Sequence variants of a minibinder against the molybdopterin synthase catalytic subunit

The target is the molybdopterin synthase catalytic subunit: MKHFTLYQGSLDIPKIYSQWYEFSKDKNCGALLTFCGIVREEGGIEALSFDIYESLLKKWFDEWQKRVDFDGISLLFAHSIGDVAIHESSYFAGILSKQRKLGLKLLNEFVEDFKASAPIWKYDVINKERIYAKERSTKLCGAGLLKG

The starting binder is a 93-residue minibinder: MLPLSPREQAALEIFADLFQTRGEAFIRALEAFFGPGTPDDQEFTRFFAEKLRELLAAGGPISDADALKQFRQAKLHFGSERTIAFVEYARRQ

Modelled complex:
Amino acid sequence: MKHFTLYQGSLDIPKIYSQWYEFSKDKNCGALLTFCGIVREEGGIEALSFDIYESLLKKWFDEWQKRVDFDGISLLFAHSIGDVAIHESSYFAGILSKQRKLGLKLLNEFVEDFKASAPIWKYDVINKERIYAKERSTKLCGAGLLKG
Amino acid sequence: MLPLSPREQAALEIFADLFQTRGEAFIRALEAFFGPGTPDDQEFTRFFAEKLRELLAAGGPISDADALKQFRQAKLHFGSERTIAFVEYARRQ
């Protein structure tokens, strides 16, 4: 069973979910919790595009899995490489947990850390050209931003 | 995910400043410092340098979020000590 998988192009979410559900049967878990990222139509884009250095992203995932091993949590992760058209999915995260409350908390942290730290380079595709998608966040106050 | 150590935090601040003030020269320093490494280091260094050039070409000041994200990539691949050593090397160039 693969907890971490990369796919060329859009994710086949129903198929991946079915694989994750079958995997959950071996874990005696009470919850399978998922977040599915869907590319929205905005800013005139045709698609998003992703470059990934696989071994680095795998290392990020493995460090996350180690962190949650003591809680009995299994992490699941799928992501697209290359172009993903609007209304298709590029990112699918999952958590197998004994109880929903801990699982929901960790899913939020996992998704937020993915957005902040995961080694994925994202581009808008406009007129068949890739344009680097800068981080679109408000600057945080002083030293707090650089502590993270 | 984990907070940076004080040494890492200091290195991040220098990393961000050197990227902003030296641009391409900083990226070439990265290539020079890590280029003599293992095949894995060489491959990642080429990839990472390309990504830093794309960020530089996007223009404007590097945001604190982008700087942190790039520093974390270097730390994740090369490790804390080698990343700090690179930043110290680059500062002297």

All complexes described here are computed models, and the binding outcomes drawn from them are predictions, not measurements.

Step 1 applies Q9W+D64Q to the starting binder, the initial parent sequence, and the two are comparable by the score. In binder helix 1, Q9 lies against target L146 and hydrogen-bonds to its backbone; W9 loses that bond but touches both L146 and K147. In helix 4, position 64 trades contact with target L145 for a main-chain hydrogen bond to target T138. Neither change is kept.

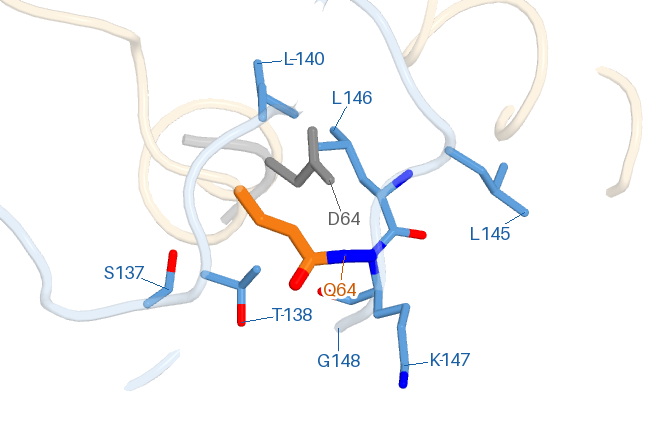
D64Q near target T138, L145 and L146, with the old side chain gray, the new one orange and target residues blue. Only one of the repeated predictions is pictured each time, with dashes for its possible hydrogen bonds; the text follows the consensus of the predictions, so the two can differ.

Step 2, K51V, is far inferior by the score. K51, in binder helix 3, forms a salt bridge with target D51, hydrogen-bonds to target Y123 and rests against target W121. Valine is short and uncharged, and retains only the W121 contact. The lost polar interactions probably outweigh both the removal of a positive charge near target R130 and a new hydrogen bond from binder Q70 to W121. The lysine stays.

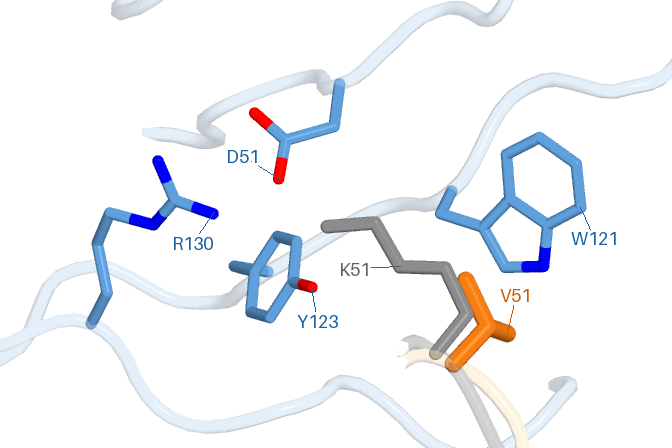
K51V with target D51, W121, Y123 and R130.

In step 3, P3L+K69R leaves the score essentially unchanged. Binder P3, in the opening loop, only grazes target G148, and leucine finds no lasting partner. In helix 4, K69 has a salt bridge with target E135, whereas arginine hydrogen-bonds to the backbone of target K115, A118 and I120. One polar attachment may simply replace another, and the pair is not carried forward.

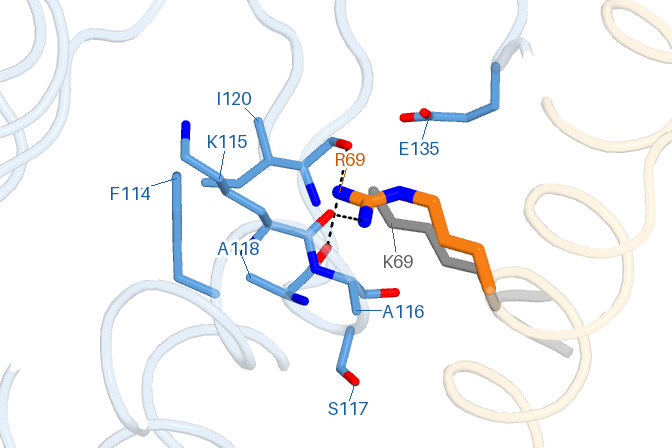
K69R with target K115, A118, I120 and E135.

Step 4 introduces L55M, which is superior by the score. Both side chains at this helix 3 position contact target Y132, but the longer, more flexible methionine may fit the aromatic ring better. Elsewhere, binder F48 gains contact with target W121 and binder Q70 hydrogen-bonds to it, so the benefit could be partly indirect. It comes even though binder E54 approaches the like-charged target D51 and binder A58 loses contact with target K134. L55M joins the parent sequence.

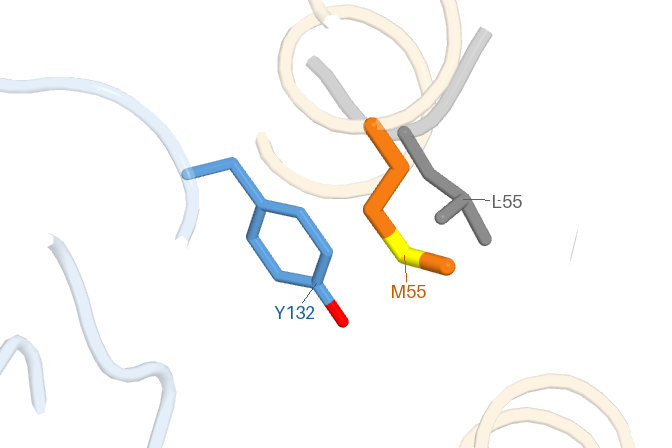
L55M beside target Y132.

Step 5 makes K51V in the M55 background, giving a variant greatly inferior by the score. As before, valine touches target W121 but cannot supply the salt bridge to D51 or the hydrogen bond to Y123. The nearby methionine does not appear to compensate, and the change is discarded.

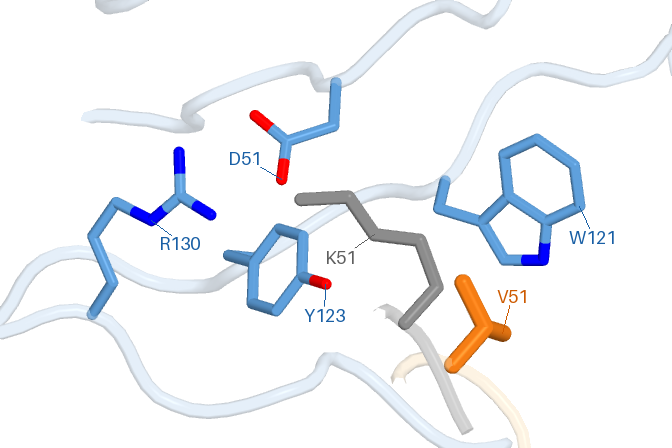
K51V among target D51, W121, Y123 and R130.

With E13R+L68E, step 6 is superior to the parent sequence by the score. E13 in binder helix 1 has no persistent target contact, while arginine brushes target L145. In helix 4, L68 skims target G148, while glutamate settles against L145, presumably through its aliphatic portion. The binder's N-terminus also shifts: M1 moves from target D113 to A116, and L2 gains target W64 and R67. Binder E43 loses contact with target Y53, and binder A58 loses a backbone hydrogen bond to target K134. The gain cannot be assigned to either change alone, and both are carried forward.

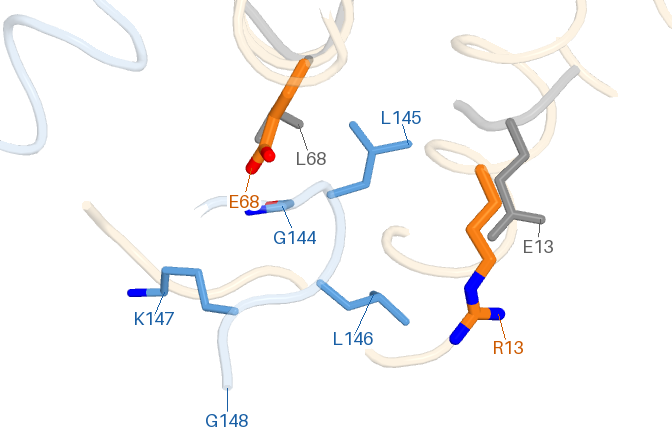
E13R+L68E near the target segment from G144 to G148.

Step 7 tests K51Y, and by the score it is markedly inferior. Tyrosine lies among target W121, Y123 and Y132 and hydrogen-bonds to the backbone of target K122, but the D51 salt bridge and Y123 hydrogen bond disappear. Neighboring contacts rearrange, with binder D40 and E43 engaging target Y53 and binder F48 leaving W121. Since a small aliphatic residue and a large aromatic one both fare poorly, the likely requirement is lysine's charge and reach. K51 is retained.

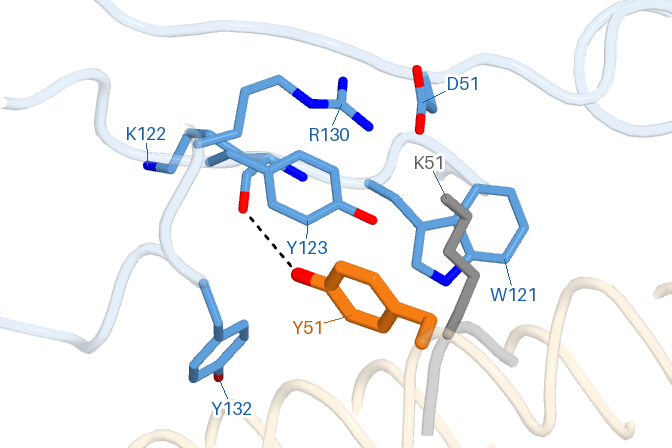
K51Y with target D51, W121, K122, Y123 and Y132.

F44I, in step 8, is also far inferior by the score. F44 in binder helix 3 spans target Y53 and L56, whereas the shorter, branched isoleucine reaches only Y53. Binder F48 switches from target W121 to L56, and binder Q70 and D66 lose their contacts with target W121 and Y132, respectively, although binder E43 regains Y53. Removing the ring may leave a gap that disturbs the surrounding interface. The parent sequence keeps F44.

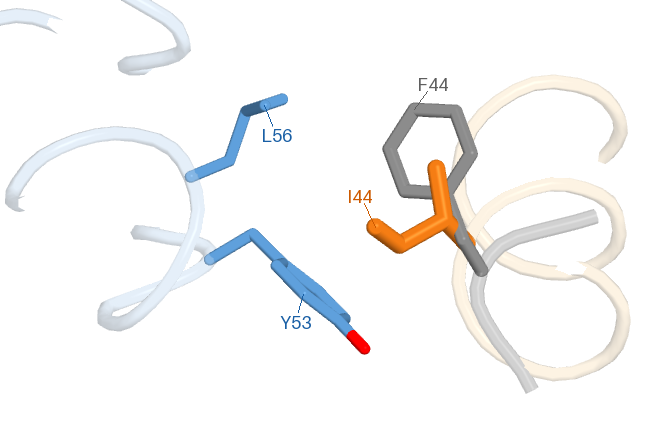
F44I beside target Y53 and L56.

Step 9, Q73I, yields a design that is superior by the score. In binder helix 4, Q73 hydrogen-bonds to the backbone of target S117 and touches target P119 and W121. Isoleucine gives up the bond, keeps both contacts and adds target A118, while binder R72 gains target A116. This patch of alanine, proline and tryptophan is largely nonpolar, which plausibly favors a hydrophobic side chain over an amide. I73 enters the parent sequence.

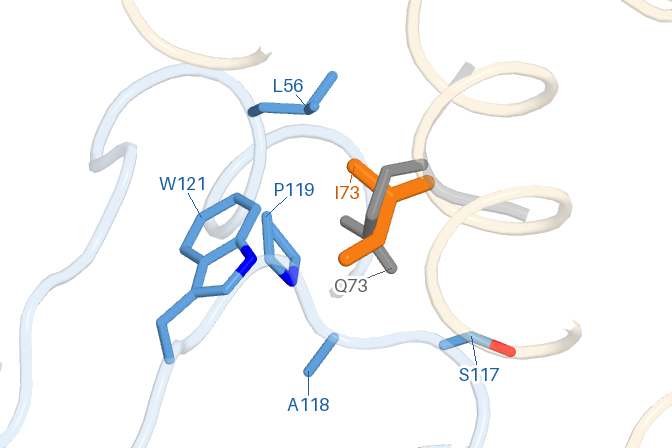
Q73I with target S117, A118, P119 and W121.

In step 10, R22K is level with the parent sequence by the score. Neither residue at this helix 1 position holds a contact with the target, and the positive charge is conserved. Binder A58 loses contact with target K134 at no evident cost. The change is not adopted.

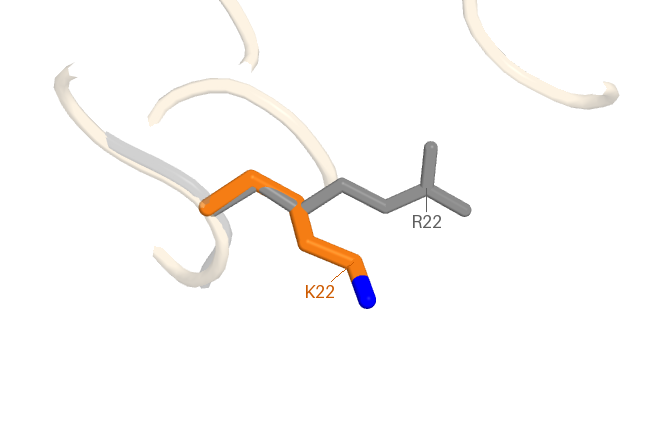
R22K, with no target residue close enough to be drawn.

Step 11, R13M, makes no appreciable difference to the score. Neither arginine nor methionine engages the target consistently in this background, although binder D66 gains contact with target E135. The charge at binder position 13 thus seems dispensable here, but this does not establish which change mattered in step 6. R13 remains.

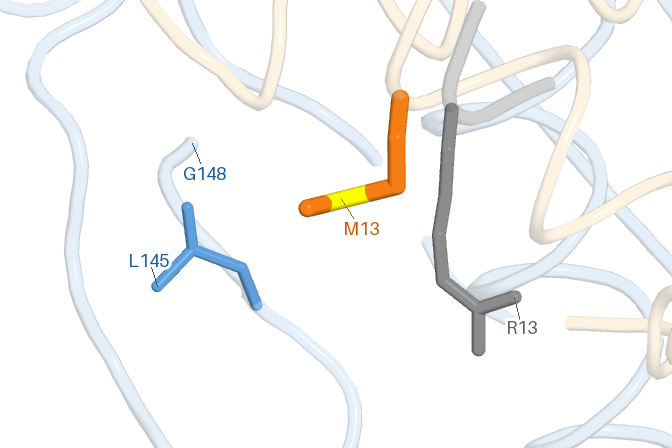
R13M near target L145 and G148.

For F44Y, in step 12, the score is again about the same. Tyrosine preserves the contacts with target Y53 and L56, though a backbone hydrogen bond that F44 makes to Y53 in the current parent sequence is absent. Taken with F44I, this suggests that the position needs an aromatic ring able to span both residues and tolerates an added hydroxyl. Phenylalanine is kept.

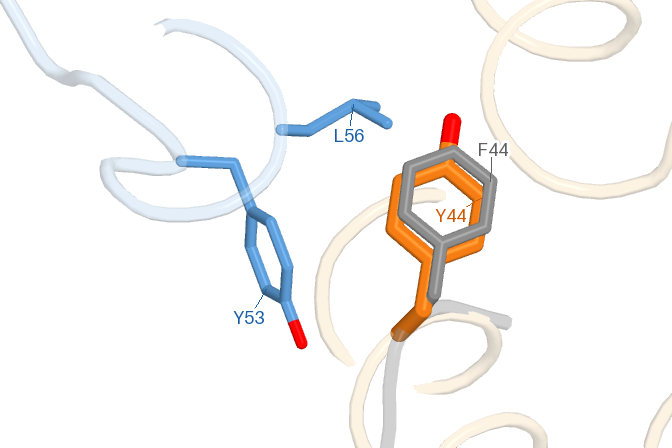
F44Y beside target Y53 and L56.

Step 13 makes D64E, which is neither superior nor inferior by the score. Binder position 64 no longer has a stable target contact, and lengthening the acidic side chain creates none. The contact between binder A58 and target K134 again drops out, and the parent sequence stands.

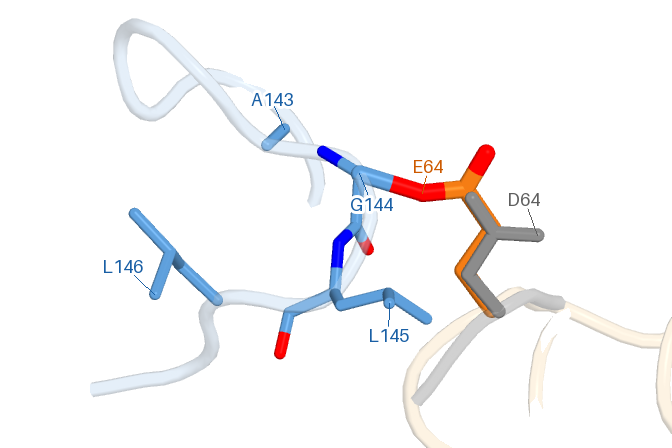
D64E near the target segment from A143 to L146.

Step 14 combines D40E+D64E and roughly matches the parent sequence by the score. Either acid at position 40, in binder helix 3, makes only glancing contact with target Y53, and position 64 stays unengaged. Binder G60 and P61 lose backbone hydrogen bonds to target K134, suggesting that these loop interactions contribute little. Neither change is retained.

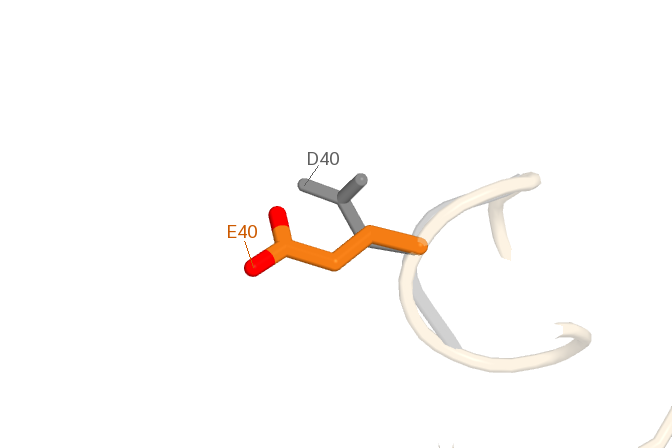
D40E, with no target residue near enough to be shown.

R13K, in step 15, is likewise neutral by the score. Lysine keeps the charge and makes marginal contact with target L145, where arginine has no steady partner. The result agrees with R13M in marking this binder position as tolerant, and arginine stays.

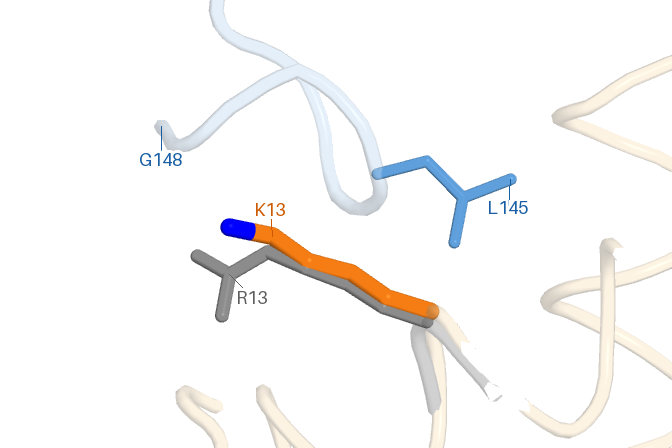
R13K near target L145 and G148.

Step 16 introduces P61W, and the score hardly moves. Proline in this binder loop makes a backbone hydrogen bond to target K134, whereas tryptophan only brushes that residue. The large ring apparently finds no surface to bury itself against, and the change is dropped.

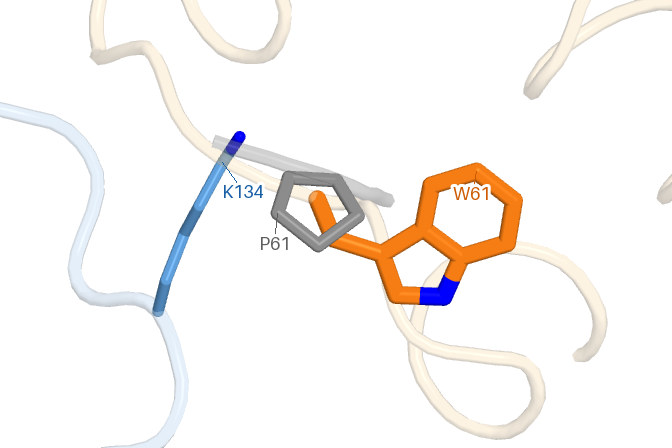
P61W beside target K134.

The best design is the product of step 9, carrying E13R+L55M+L68E+Q73I. It is far superior to the starting binder by the score, and its interface is predicted with confidence. Its sequence is: MLPLSPREQAALRIFADLFQTRGEAFIRALEAFFGPGTPDDQEFTRFFAEKLREMLAAGGPISDADAEKQFRIAKLHFGSERTIAFVEYARRQ

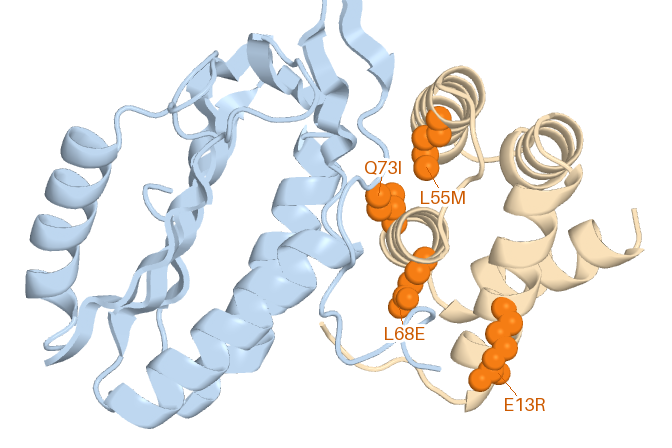
The final complex, with the target pale blue, the binder pale orange and the side chains that differ from the start as orange spheres.

The predictions favor a binder whose helices 3 and 4 cover the target surface formed by Y53, L56, P119, W121, Y123 and Y132. Among the binder positions varied, 51 and 44 are the most sensitive. Position 51 favors lysine, which pairs with target D51 and hydrogen-bonds to Y123 while lying against W121. Position 44 favors phenylalanine or tyrosine across target Y53 and L56. Methionine is preferred to leucine at position 55, against target Y132, and isoleucine to glutamine at position 73, against target A118, P119 and W121. Binder R13 and E68 are favored as a pair, although position 13 also accepts methionine or lysine. Binder F47, F48 and L76 add nonpolar contacts in the model, but their importance is untested.

The changes to avoid, by these predictions, are those that trade the charged contact at binder position 51 for nonpolar or aromatic packing, or replace the ring at position 44 with a shorter, branched side chain. Little gain in predicted binding is expected from changes like those tried at peripheral binder positions 3, 22, 40, 61 and 64.